Client: The target is a DUF488 domain-containing protein from Chloroflexota: MALDRKRRRIVTRPAEEIDFYTVGYQGRDIVSFVASLTQARVETLLDIRFTPVSMYKPAFSRKNLETALSAAGIDYLHMPDLGVPSEVRKQAAQSGRRSDIWAWYDEYVVSRFAEGNLDWFFNSANHPIAMMCVERDPRDCHRHLLADALSRHGLISRDI

The starting nanobody, numbered sequentially along its chain, is: QVQLQESGGGLVQAGGSLRLSCAASAAIFSNYHMGWYRQAPGKERAAAAAAGLDGDTYAADSVKGRFTISRDNAKNTVYLQMNSLKPEDTAVYYCAAAVFRGEEYDYWGQGTQVTVSS

Consultant: All structures and binding effects here are computed estimates, untested by experiment.

Client: Which direction does binding move with R to Y at position 101, G to N at 102 and Y to M at 105?

Consultant: Downward, in the prediction. In the incumbent, our best design so far, CDR3 residue R101 hydrogen-bonds to target Q26 and forms a salt bridge with target E135, while binder G102 and Y105 only graze the surface. Tyrosine cannot supply that charge, but the variant has no reliable pose to confirm a cause.

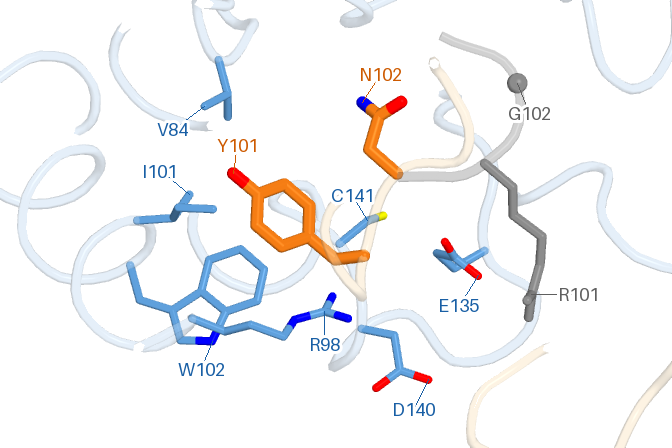
R to Y at 101 and G to N at 102, overlaid on the earlier pose near target E135 and D140, with old side chains gray, new ones orange and target residues blue. Each close-up shows one of several predicted models, with close polar atoms joined by dashes; the description keeps to bonds found in a majority of the models.

Client: Would you expect Y to N at position 105 to loosen the hold?

Consultant: Yes, it is predicted to loosen. The binder's tyrosine only brushes target Y56 and the variant's placement is uncertain, so contacts don't explain this.

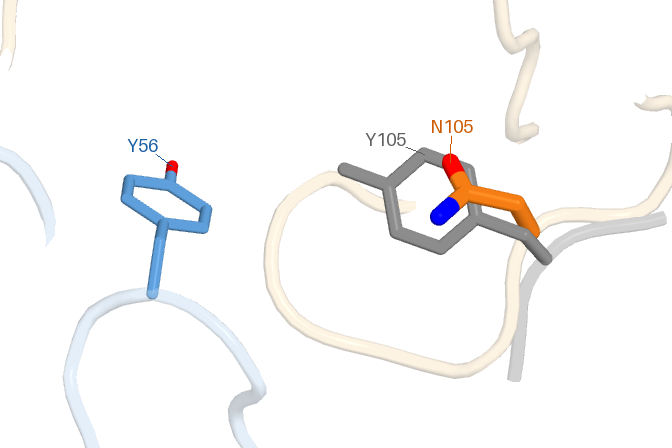
Y to N at 105, beside target Y56.

Client: With R to S at position 101 and D to E at 106, would binding get stronger?

Consultant: No, it is predicted to weaken. Serine lacks the reach and charge to pair with target E135, and glutamate lengthens a CDR3 side chain already paired with target R89. Either could matter; no dependable pose emerges.

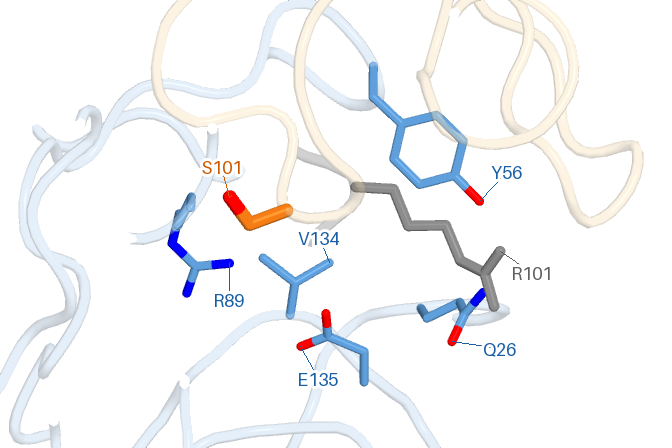
R to S at 101, with target Q26, Y56 and E135.

Client: How does N to L at position 31 with E to I at 103 stack up?

Consultant: Behind the incumbent on predicted binding. N31 in CDR1 hydrogen-bonds to the backbone of target G96. E103 in CDR3 does so with target F50 and T51, and pairs with R89. Hydrocarbon side chains cannot make those bonds, which may be why the docking is uncertain.

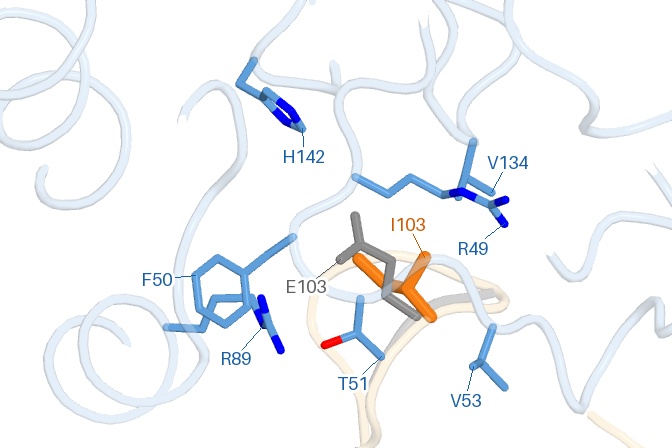
E to I at 103, with target F50, T51 and R89.

Client: Is binding lower or higher after G to L at position 52, D to S at 56 and G to D at 102?

Consultant: Much lower, as modeled. In CDR2, G52 has no stable contact, while binder D56 bonds to target Q26 and R136. Serine gives up that charge and both glycines gain bulk, but without a credible pose I cannot single out a mutation.

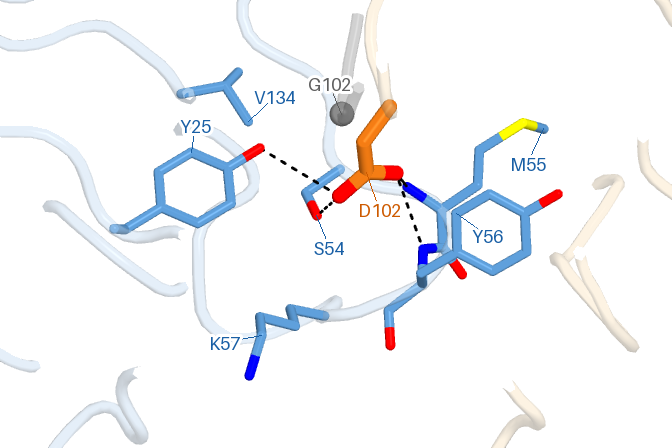
G to D at 102, with target Y25, S54 and Y56.

Client: Evaluate Y to Q at position 32, H to N at 33 and E to W at 104.

Consultant: On predicted binding, the variant probably underperforms the incumbent. Binder Y32 rests on target A93, H33 hydrogen-bonds to target E135, and E104 pairs with target R89. Losing a ring or a charge could hurt, though the new contacts cannot be modeled reliably.

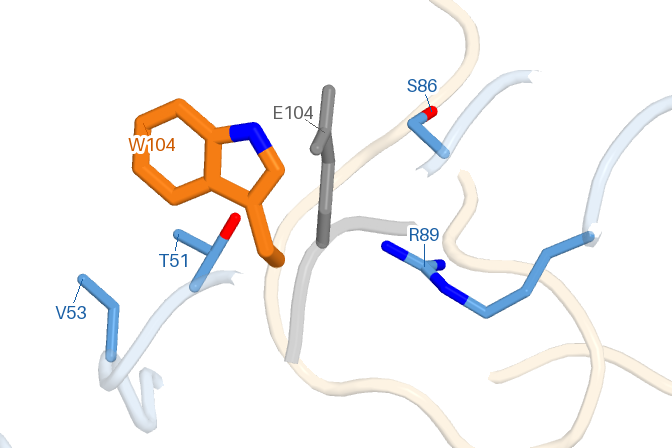
E to W at 104, with target T51, S86 and R89.

Client: Which way does binding move with Y to F at position 32, G to D at 102 and Y to N at 105?

Consultant: Upward, by prediction, and all three carry forward. Where glycine barely reached, binder D102 hydrogen-bonds to target Y25 and S54 and the backbone of M55 and Y56. Binder F32 still rests on target A93 but loses tyrosine's hydrogen bonds, N105 has no stable contact, and R101 loses its salt bridge. A carboxylate suits a loop offering hydrogen-bond donors, so I suspect D102, although it is not isolated and also appeared in a much poorer combination.

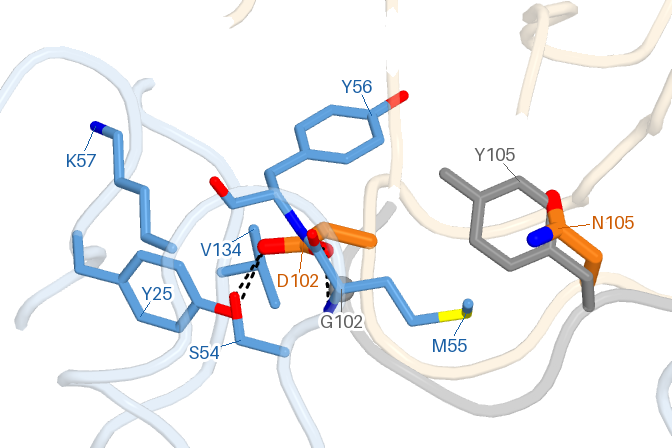
G to D at 102 and Y to N at 105, with target Y25, S54, M55 and Y56.

Client: Would F to L at position 100 with D to S at 106 loosen the hold?

Consultant: Yes, sharply, the prediction says. Binder F100 nestles among target V84, R89, W102 and C141, and binder D106 pairs with R89. Leucine may fill that pocket poorly and serine drops the charge, but no trustworthy pose separates these effects.

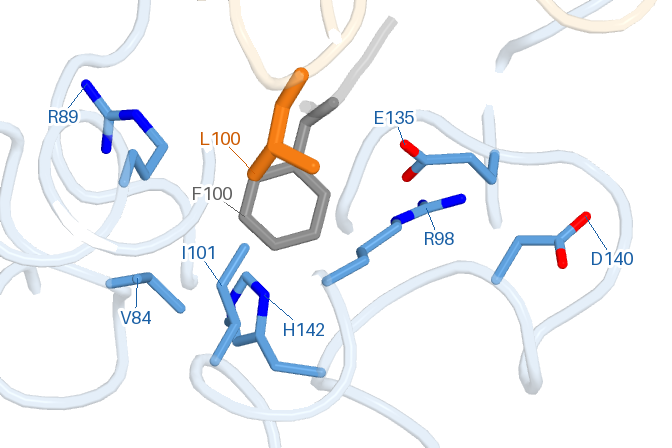
F to L at 100, with target V84, R89 and H142.

Client: If the binder carried G to F at position 52, would binding strengthen?

Consultant: Yes, it is predicted to, and this becomes the incumbent. The new CDR2 ring packs against target Y56, which also gains a hydrogen bond from framework Y37. Binder D56 loses its bonds to target Q26 and R136, so enclosing the target's tyrosine appears to be worth more.

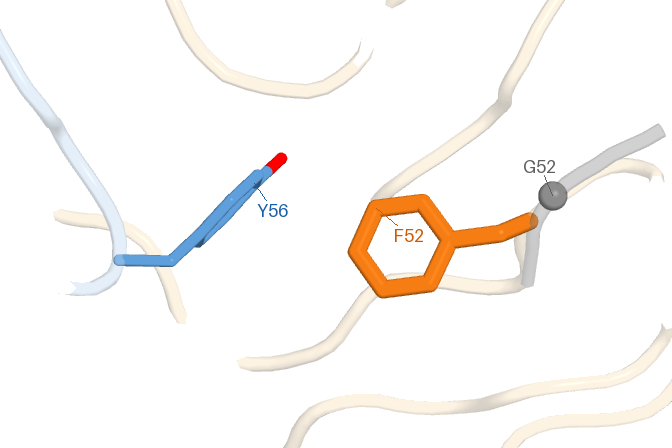
G to F at 52, beside target Y56.

Client: How does Y to W at position 58, D to N at 102 and E to V at 103 compare?

Consultant: Far behind in the modeling, with no convincing pose. Binder Y58 lies against target Y56, where tryptophan adds bulk. The other mutations remove carboxylates that bond to the target's loop from F50 to Y56, plausibly loosening CDR3.

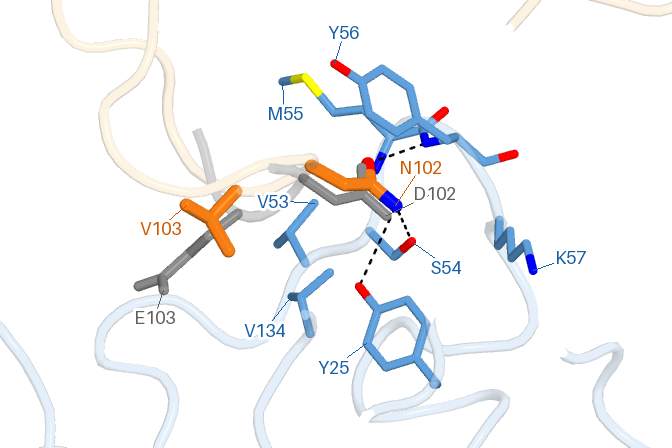
D to N at 102 and E to V at 103, with target Y25, S54 and Y56.

Client: Is binding lower or higher after N to D at position 31, F to D at 100 and R to L at 101?

Consultant: Predicted binding is far lower. Binder N31 loses its side-chain donor near target G96, a charge replaces the ring in the largely hydrophobic pocket, and leucine replaces arginine beside target E135. Each is a possible cause, as the pose is unresolved.

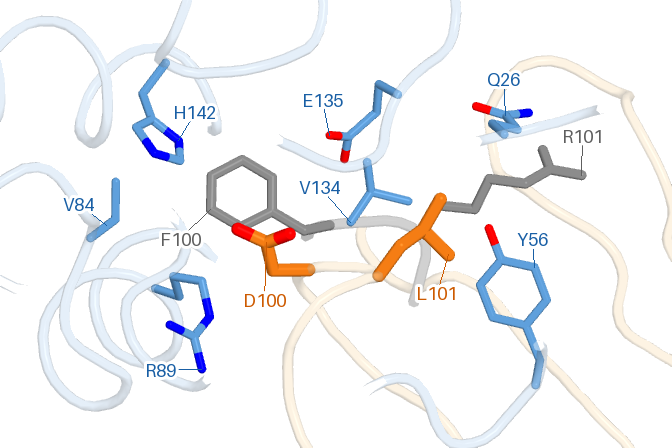
F to D at 100 and R to L at 101, with target V84, R89 and E135.

Client: Evaluate R to N at position 101 alone.

Consultant: It is predicted to underperform the incumbent. Asparagine keeps the backbone bond to target E135 and adds a hydrogen bond to Q26, but loses arginine's packing along Q26, V134 and E135. I infer that length, and perhaps positive charge, matters here.

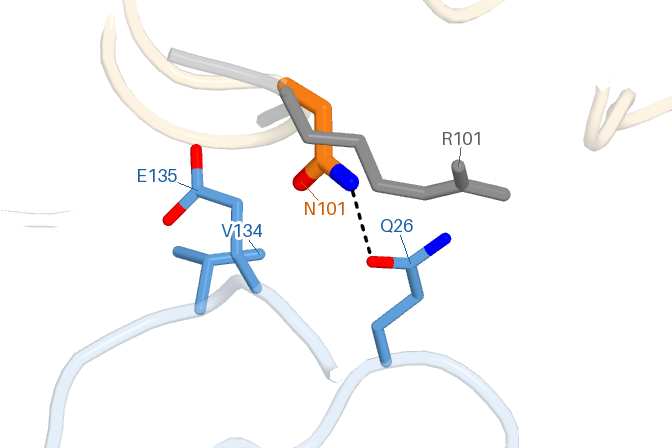
R to N at 101, with target Q26, V134 and E135.

Client: Where does binding go with F to L at position 52, E to G at 104 and N to D at 105?

Consultant: Steeply downward, as computed. Binder L52 loses the ring's contact with target Y56, and G104 gives up the salt bridge to target R89 and hydrogen bonds to T51 and S86. Binder position 105 skims target M55 either way, so the first two are likelier causes.

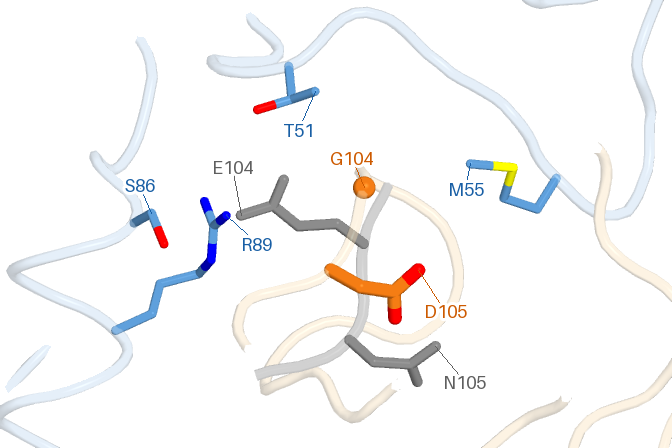
E to G at 104 and N to D at 105, with target T51, M55 and R89.

Client: Would you expect I to A at position 28 with D to N at 102 to loosen the hold?

Consultant: Yes, the predicted hold is much looser. Despite its similar size, binder N102 loses all of aspartate's hydrogen bonds and only rests on target V134, suggesting the site needs a carboxylate. However, shortening binder I28 also sheds packing on target A93, so the blame may be shared.

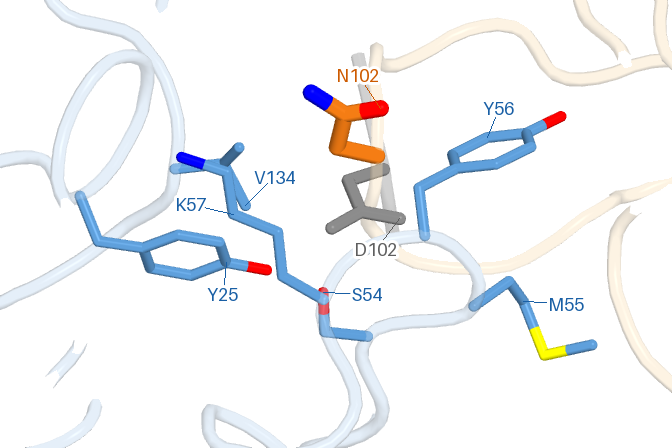
D to N at 102, with target Y25, S54, M55 and Y56.

Client: With V to F at position 99, R to S at 101 and N to Y at 105, would binding get stronger?

Consultant: No, it is expected to weaken greatly. Binder F99 adds packing on target R89 and R98, and Y105 gains a bond to target Y56. But binder S101 keeps only its backbone bond to target E135, and framework Y37 loses its bond to Y56. Those losses may outweigh the gains.

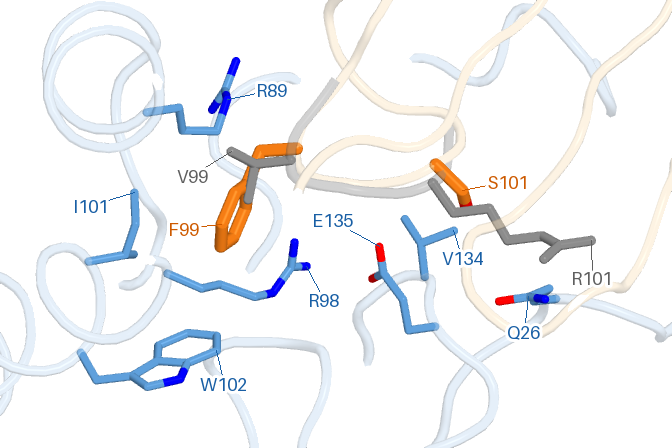
V to F at 99 and R to S at 101, with target R89, R98 and E135.

Client: How does Y to I at position 58 with V to F at 99 stack up?

Consultant: Ahead on predicted binding, and both carry forward. Binder I58 packs against target Y56, as tyrosine did. Valine's packing reached only target I101, whereas F99 also covers target R89, A92, R98 and W102. With binder R101 retained, filling this helical patch plausibly pays off, though neither mutation is tested alone.

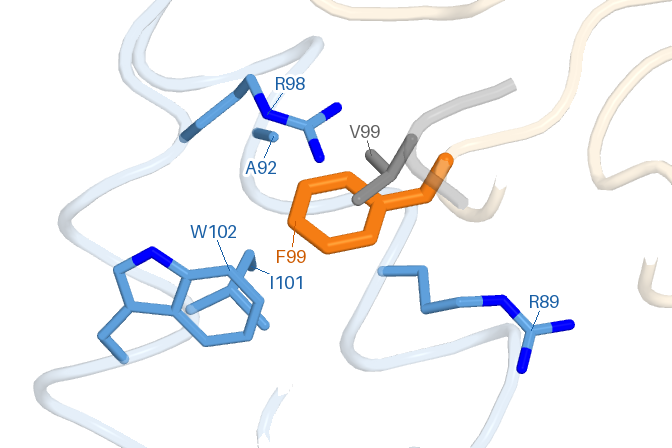
V to F at 99, with target R89, A92, R98, I101 and W102.

Client: Is binding lower or higher after A to S at position 27, R to K at 101 and D to N at 106?

Consultant: Neither; it is predicted to be essentially the same, so the incumbent stays. Binder K101 lies along target Q26, V134 and E135, much like arginine. Binder S27 leaves target A93, and N106 loses the salt bridge to target R89. The pose shifts and CDR2 gains bonds to target Q26, perhaps compensating.

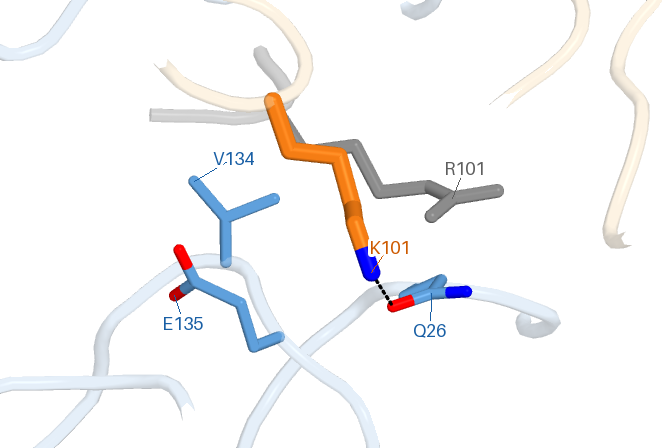
R to K at 101, with target Q26, V134 and E135.

Client: Which design is best overall?

Consultant: The one carrying F32, F52, I58, F99, D102 and N105. It has a confidently modeled interface and far better predicted binding than the start: QVQLQESGGGLVQAGGSLRLSCAASAAIFSNFHMGWYRQAPGKERAAAAAAFLDGDTIAADSVKGRFTISRDNAKNTVYLQMNSLKPEDTAVYYCAAAFFRDEENDYWGQGTQVTVSS

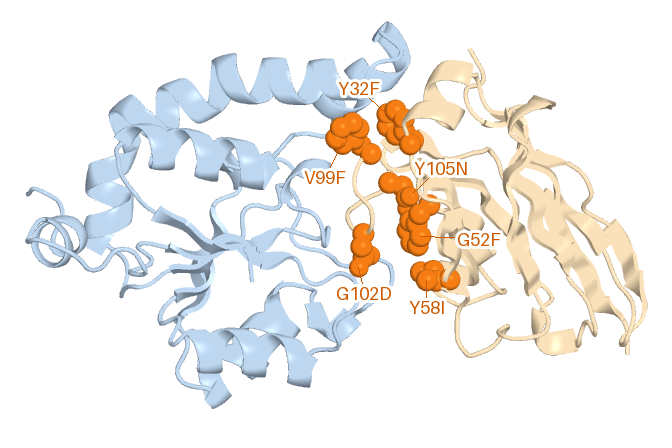
The final complex, with the target pale blue, the binder pale orange and side chains that differ from the start as orange spheres.

Client: What does this target want from a binder?

Consultant: The predictions favor aromatic rings at binder positions 99 and 100, against the patch around target R89, I101 and W102, and at 52, against target Y56. They favor aspartate at 102 for the target's Y25 and S54 to Y56, a long positive side chain at 101 along target Q26 and E135, and glutamates at 103 and 104 near target T51 and R89. The acid at 106 looks more negotiable.

The predictions argue against shortening 101 to a small polar residue, neutralizing 102 to 104, or replacing the rings at 52 and 100 with leucine. Only the gain from F52 and the losses from N101 and, on the starting design, N105 come from single mutations; the rest is inferred from combinations.